Engineer: The target is the YdhG-like domain-containing protein from a Bacteroidales bacterium, possibly just one domain of it. What surface does the binder cover?

Analyst: A mostly greasy one. Helices and neighbouring loops supply leucines, a valine, a phenylalanine and a proline, with an arginine, lysines and an asparagine among them. The binder is a nanobody, which reaches this surface with its three variable loops, CDR1 to CDR3, and part of its framework. Every result here is computed: a structure prediction model supplies the poses, and its scoring of the interface decides whether a swap helps. Nobody knows yet whether any of these designs really binds.

Engineer: Here are the sequences, numbered sequentially along each chain rather than by an antibody scheme.

Target: MYNKSKEVDIYINSFDGDVKAKLIEIRELIIENAPLSNECISYQMPTYKGNGPIVYFGGFKNHVSLFPTSNGIEAFEEELKEYKHSKGTVQFPVSKPLPIDLIKRIVLFRVKEDLEKGALNCYSKKKKLQ

Starting nanobody: EVQLVESGGGLVQPGGSLRLSCAASGRTSDLYVEGWFRQAPGQEREFVALIFVKNGWTDYSDSAKGRFTISRDNAKNTVYLQMNSLKPEDTGVYFCAAVLTSTGYEAYWGQGTQVTVSS

In silico complex, binder last:
């Protein structure tokens, strides 16, 4: 069973209406697809960590945002063209349904990157920092 | 608590095909992700392909895209790597790896199967 953070509960409950509903959706998508992550608050946002940070998300007046790092944005750049995005963040307007499949794939991509740093050991032979 | 056994390696000519299998046994109900990695002599082990067990999402290295396909038979707890258009650069020992939800960030590895692409 996943250990949901009370601090993230408090964060989500500070919103109302469609923003709150979409924050709940994103949270459940992340938990389902990153079950090994630890949920907490960092930078005043819900945060999911494995070997390092995997994703963050946050609520705003008219949108919700996912913060999958620059690698997450770059890997999905073609599919993110229809959303407002920057180097490390993408916005999903509350006026539209969330792109469930796209969000799942972004989260899984970030999980894959995190596993490569840890459990799958792709970089363990190169432990030196340059 | 999970044992992984690779098979299907061998000698093949450039342009040929091979299908690798990785059979998982033991505590397989907690399988979360499985993947294929390879290591040539004198080189670091490198990522080839992976699949998330629950939803079937896959990802590939740049060298594997378009030529290799990872798939899974859930009833047999077996993951496959179909390798087409093989090149001498694909030569190496291919390892199957798995991560379980029950063991956190600890991975299980098979013993490897040799793939040699040569005339």
């Amino acid at each position: 069973m996943y250990n949901k953070s009370k601090e993230v509960d408090i964060y989500i409950n500070s919103f109302d209406g469609d923003v709150k509903a979409k924050l709940i959706e994103i949270r459940e998508l992340i938990i389902e697809n990153a079950p090994l992550s630890n949920e907490c608050i960092s930078y005043q946002m819900p945060t999911y960590k494995g070997n390092g940070p995997i994703v963050y998300f946050g609520g705003f007046k008219n949108h919700v945002s996912l913060f999958p790092t620059s690698n997450g944005i770059e890997a999905f750049e073609e599919e993110l063209k229809e959303y407002k995005h920057s180097k490390g963040t993408v916005q999903f307007p509350v006026s539209k349904p969330l792109p469930i499949d796209l969000i799942k794939r972004i989260v899984l991509f970030r999980v894959k990157e995190d596993l490569e740093k840890g459990a799958l050991n792709c970089y363990s032979k190169k432990k030196k920092l340059q | 608590e999970v044992q992984l056994v690779e098979s299907g390696g061998g000698l093949v000519q450039p342009g040929g095909s091979l299908r690798l299998s990785c059979a998982a046994s033991g505590r397989t109900s907690d399988l979360y992700v499985e993947g294929w990695f390879r290591q040539a002599p004198g080189q670091e082990r490198e990522f080839v392909a992976l699949i998330f067990v629950k939803n079937g999402w896959t990802d590939y290295s740049d060298s594997a895209k378009g030529r290799f396909t990872i798939s899974r038979d859930n009833a047999k707890n077996t993951v496959y790597l179909q390798m087409n258009s093989l090149k001498p650069e694909d030569t190496g020992v291919y390892f199957c790896a798995a991560v379980l939800t029950s063991t956190g960030y600890e991975a299980y590895w098979g013993q490897g199967t040799q793939v040699t692409v040569s005339s």

Engineer: The start is our first parent sequence. Round one is Gly104His plus Tyr105Gly, both in CDR3. Does the pair affect how the binder binds the target?

Analyst: It seems to: predicted binding weakens by a large margin, so the parent sequence stays. In the parent, the binder's Tyr105 packs against target Leu36, Gly50, Leu115 and Ala119 and hydrogen-bonds to target Asp114, while Gly104 only grazes Leu36. Glycine has no side chain to replace those tyrosine contacts, which may be part of the loss. The variant's pose is too uncertain to read, and the two swaps can't be separated.

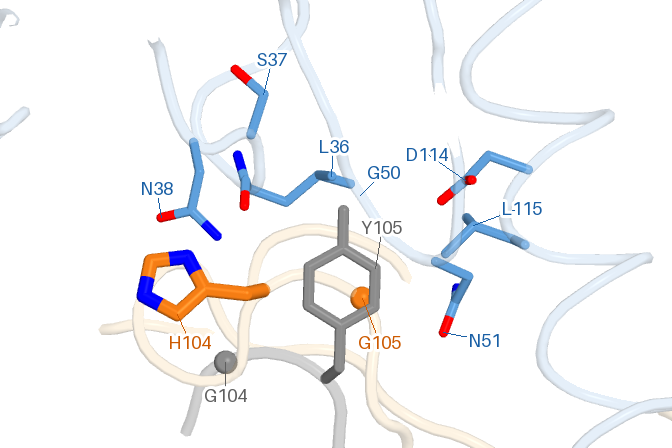
Gly104His plus Tyr105Gly, with the old side chains in gray, the new ones in orange and target residues including Leu36, Asp114 and Leu115 in blue. Throughout, dashed lines are the polar contacts of just the one model drawn; the text counts only contacts that most of the models share.

Engineer: True or false: Tyr32Arg plus Phe52Tyr, in CDR1 and CDR2, would outperform the parent sequence.

Analyst: False, it is predicted to fall far behind, and neither swap is kept. The parent's Tyr32 packs on target Pro35, Leu36 and Val111 and hydrogen-bonds to the backbone of target Asn33. Its Phe52 sits on target Leu108 and Val111. Arginine would bring a positive charge to a greasy patch, a plausible problem, but the model offers no dependable pose and the pair was tested only together.

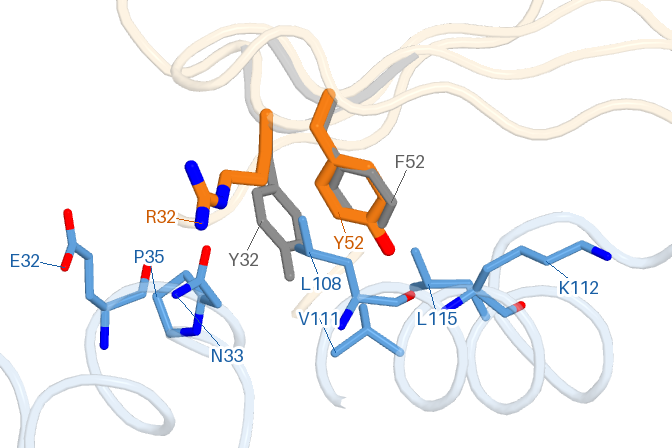
Tyr32Arg plus Phe52Tyr, laid onto the earlier design's pose, near target Asn33, Pro35, Leu108 and Val111.

Engineer: Up, down, or flat: binding after Tyr32Trp plus Asn55Gln?

Analyst: Up, plainly, by prediction, and both swaps go into the new parent sequence. Trp32 gives up tyrosine's hydrogen bond but still covers target Pro35, Leu36 and Val111, and adds Leu115. In CDR2, Gln55 keeps the hydrogen bond to target Asn33 and also packs on Lys104 and Leu108. The binder's Val33 gains contact with Leu115 too. Larger side chains covering more surface probably help, though the credit is shared.

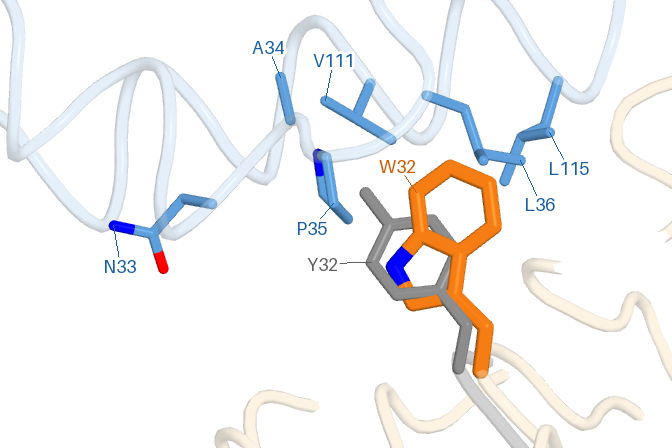
Tyr32Trp, with target Asn33, Pro35, Leu36, Val111 and Leu115.

Engineer: Next is Trp57Phe in CDR2 plus Thr101Ile in CDR3. Does that change binding?

Analyst: It seems to: binding is predicted to improve plainly, and both swaps carry forward. Phe57 touches the same target residues as Trp57 did: Arg105, Leu108 and Phe109. The visible change is at 101, where threonine only brushed target Leu36 and isoleucine packs on both Pro35 and Leu36. A greasier side chain suits that greasy spot, but this round alone can't say which swap matters more.

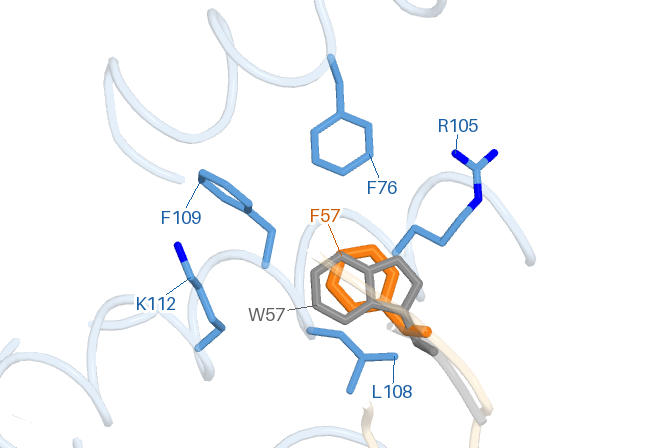
Trp57Phe, with target Arg105, Leu108, Phe109 and Lys112 among the residues drawn.

Engineer: True or false: Tyr105Asp, alone, would outperform the parent sequence.

Analyst: True, the model expects it to do plainly better, and Asp105 is kept. The contacts don't readily explain why. Tyr105 was packing on target Gly50 and Leu115, whereas Asp105 merely grazes Ala119. One small gain appears nearby, as the binder's Val99 now packs on Ala119. Because this is a single swap, the effect does belong to position 105.

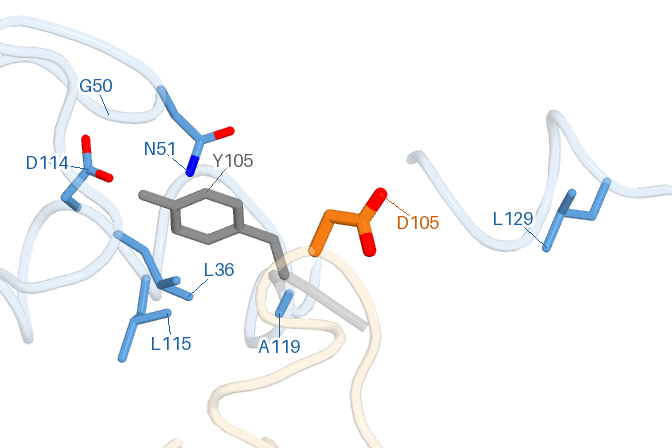
Tyr105Asp, with target Gly50, Asp114, Leu115 and Ala119 among the residues drawn.

Engineer: Staying in CDR3, Asp105Phe plus Glu106Leu. Up, down, or flat?

Analyst: Down, and far down in the prediction, so the parent sequence keeps Asp105 and Glu106. Both old residues only graze target Ala119, and so do both new ones. What disappears is Val99's packing on Ala119. Replacing two acids with greasy side chains that bury little may be costly, but the pair can't be split.

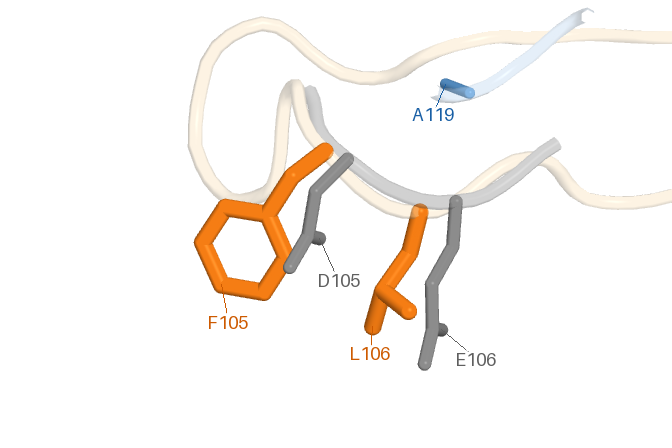
Asp105Phe plus Glu106Leu, beside target Ala119.

Engineer: Phe57Trp puts the starting residue back at 57, by itself. Does it affect binding?

Analyst: It seems to: predicted binding weakens plainly, and Phe57 stays. Both side chains pack on target Arg105, Leu108 and Phe109, so the contact list doesn't account for the difference. Phenylalanine's smaller ring may simply fit better. The result does suggest that phenylalanine contributes here in its own right.

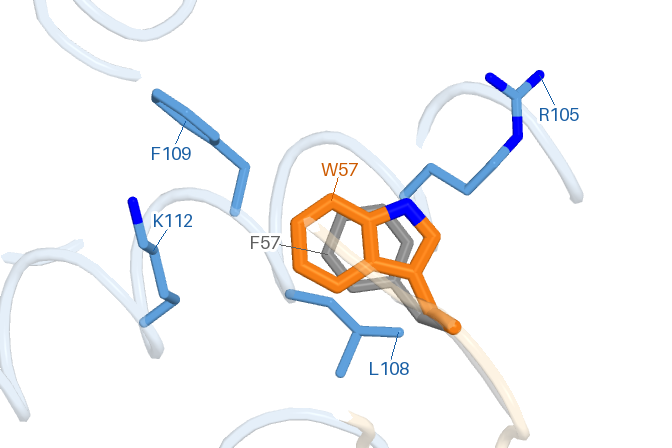
Phe57Trp, with target Arg105, Leu108, Phe109 and Lys112.

Engineer: True or false: Ile101Val plus Glu106Val would beat the parent sequence.

Analyst: False, it is expected to do far worse, and the parent sequence is unchanged. Ile101 packs on target Pro35 and Leu36, while Glu106 lightly touches Ala119. Valine is shorter than isoleucine and may cover less of that patch, and the other swap removes a negative charge. With no reliable pose and two changes at once, the cause stays open.

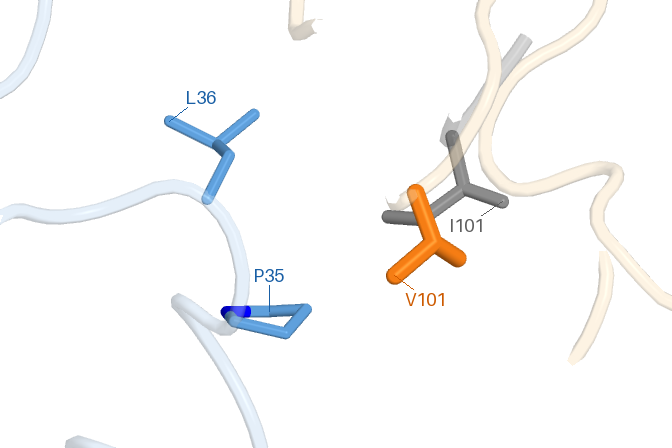
Ile101Val, with target Pro35 and Leu36.

Engineer: Trp32Tyr plus Gln55Asn returns both positions to their starting residues. Up, down, or flat?

Analyst: Down, by a large predicted margin, so Trp32 and Gln55 remain. Tyr32 recovers its hydrogen bond to the backbone of target Asn33 but loses Leu115. Asn55 still hydrogen-bonds to Asn33 but no longer packs on Leu108. Elsewhere, Val99 lets go of target Ala119 and Ile101 of Pro35. The lost packing seems to outweigh the regained hydrogen bond, which agrees with the earlier result for this same pair.

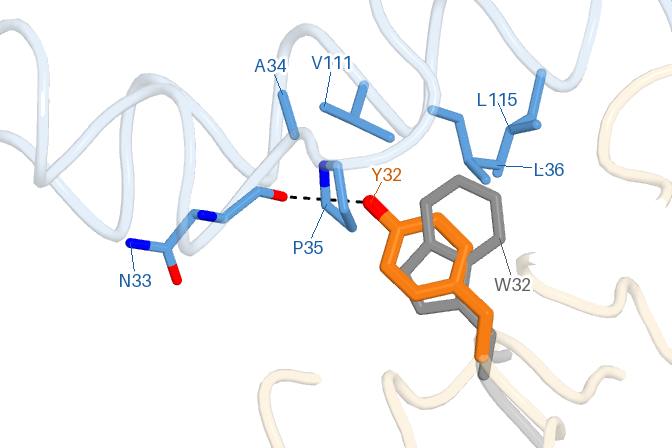
Trp32Tyr, with target Asn33, Pro35, Leu36, Val111 and Leu115 among the residues drawn.

Engineer: Leu50Tyr, a single CDR2 swap. Does it change how the binder binds?

Analyst: It appears to: the prediction is much weaker binding, and Leu50 stays. Leucine packs on target Lys112. Tyrosine is bulkier and carries a polar hydroxyl, so it may not fit the space leucine occupies, but the variant's pose is too unsure to show what goes wrong.

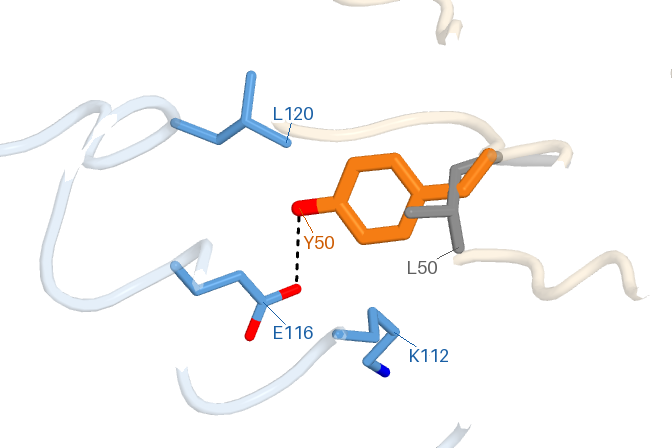
Leu50Tyr, with target Lys112, Glu116 and Leu120.

Engineer: True or false: Phe52Met plus Asp59Glu, both in CDR2, would outperform the parent sequence.

Analyst: False, it should trail far behind according to the model, so neither swap is adopted. Phe52 now packs on target Leu108, Val111 and Lys112, and Asp59 forms a salt bridge with Lys112. Glutamate keeps the charge but is longer, and methionine loses the aromatic ring. Either could upset the arrangement. No trustworthy pose shows which.

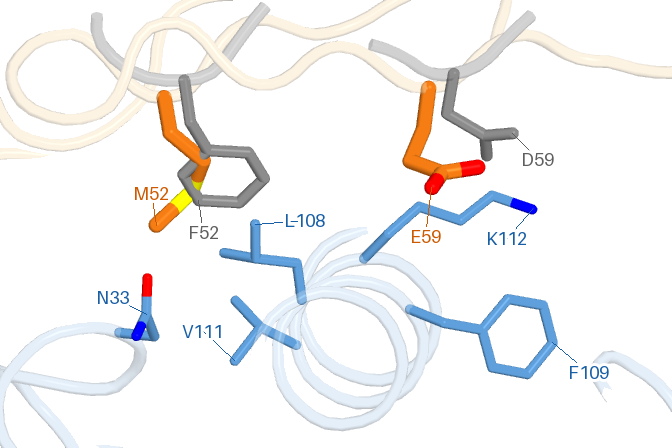
Phe52Met plus Asp59Glu, with target Leu108, Val111 and Lys112 among the residues drawn.

Engineer: And Phe52Trp plus Asp59Phe: up, down, or flat?

Analyst: Down, again by a wide predicted margin, and the parent sequence holds. Phenylalanine has no charge, so it can't make Asp59's salt bridge with target Lys112, a likely part of the cost. The other swap changes the ring that packs on Leu108, Val111 and Lys112. The pose is unclear, so the blame can't be divided from this round.

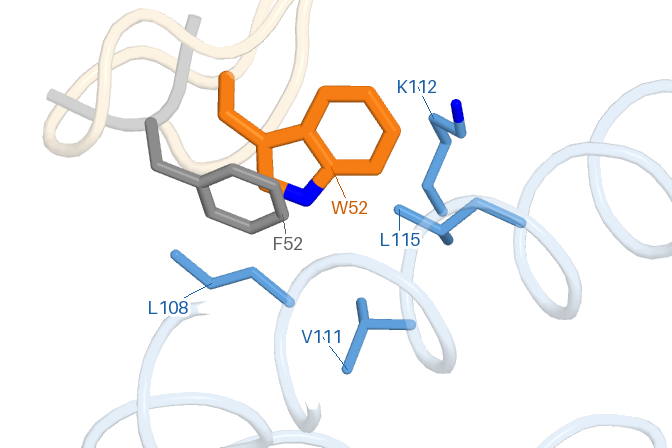
Phe52Trp, with target Leu108, Val111, Lys112 and Leu115.

Engineer: Gly104Tyr, alone in CDR3. Does it affect binding?

Analyst: It doesn't appear to: the predictions put it about level, so the parent sequence keeps Gly104. The glycine barely contacts target Leu36, Leu115 and Ala119, while Tyr104 packs properly on Leu36. In exchange, Ile101 loses its contact with Leu36 and Val99 loses Ala119. The gain and the losses may roughly cancel.

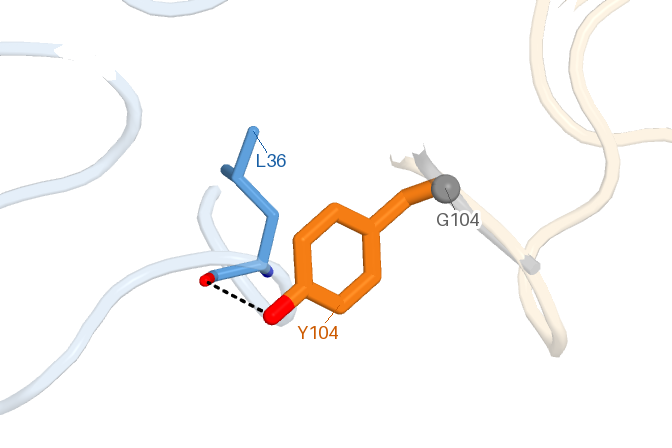
Gly104Tyr, with target Leu36.

Engineer: True or false: Leu50Asn plus Phe52Leu would outperform the parent sequence.

Analyst: False, a much poorer result is predicted, and both original residues stay. Leu50 packs on target Lys112, and Phe52 on Leu108, Val111 and Lys112. Asparagine is polar where leucine is greasy, and leucine lacks phenylalanine's ring, so less greasy packing is a reasonable guess. The model gives no firm pose to test it, and the swaps came together.

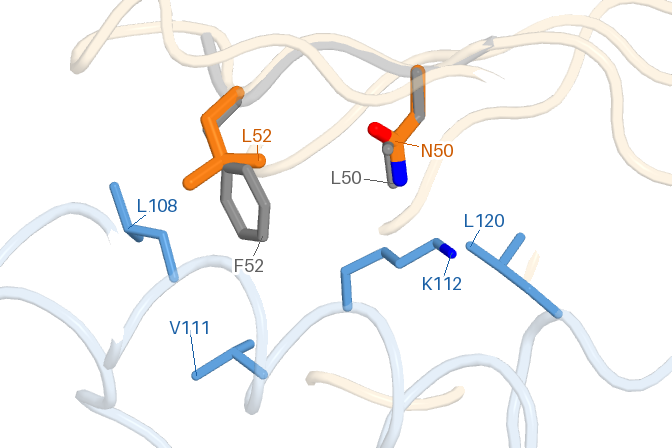
Leu50Asn plus Phe52Leu, laid onto the earlier design's pose, with target Leu108, Val111, Lys112 and Leu120.

Engineer: Phe52Trp on its own, then. Up, down, or flat?

Analyst: Down, and steeply, by prediction, so Phe52 stays. Trp52 still packs on target Leu108, Val111 and Lys112. The losses are around it: Val33 drops Leu115, Phe57 drops Phe109, and Ile101 drops Leu36. Tryptophan's extra bulk may disturb its neighbours. Here the effect clearly belongs to position 52.

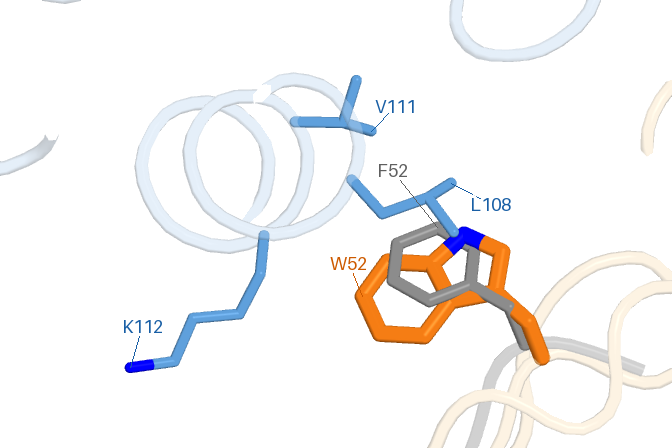
Phe52Trp, with target Leu108, Val111 and Lys112.

Engineer: Which design stands at the end?

Analyst: The parent sequence set by Tyr105Asp. It carries Tyr32Trp, Asn55Gln, Trp57Phe, Thr101Ile and Tyr105Asp, and is predicted to bind far better than the start.

Final nanobody: EVQLVESGGGLVQPGGSLRLSCAASGRTSDLWVEGWFRQAPGQEREFVALIFVKQGFTDYSDSAKGRFTISRDNAKNTVYLQMNSLKPEDTGVYFCAAVLISTGDEAYWGQGTQVTVSS

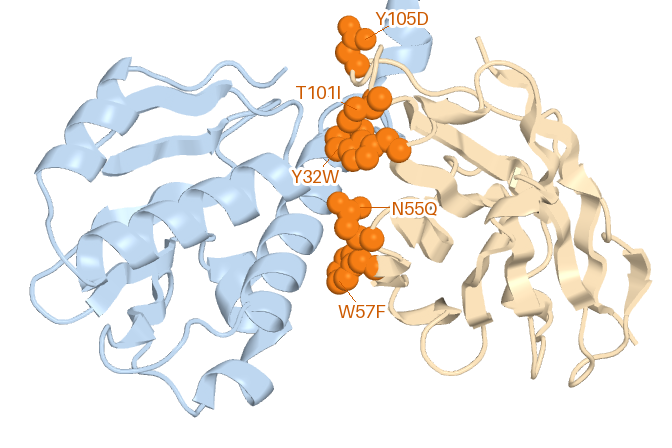
The whole final complex, with the target in pale blue, the binder in pale orange and the side chains that differ from the start as orange spheres.

Engineer: So what does this target want from a binder?

Analyst: The predictions favor snug, greasy packing held by a few polar contacts. In the binder's CDR2, they favor Phe52 over everything tried there, although only tryptophan was tested alone. Phe57 is preferred to tryptophan, and Leu50 to tyrosine. Asp59 offers a negative charge to target Lys112, and both swaps there accompanied large losses, always alongside a change at 52. In CDR1 and CDR2, Trp32 with Gln55 is favored as a pair, combining broad packing with a hydrogen bond to target Asn33. In CDR3, Ile101 suits target Pro35 and Leu36, though its share of the credit is unproven. Asp105 is favored over tyrosine for reasons the contacts don't show.

What to avoid is extra bulk at 52 or 57, and probably polar or charged side chains against the greasy patch. A new contact isn't enough by itself: Tyr104 gains one and gets no further, because its neighbours lose theirs.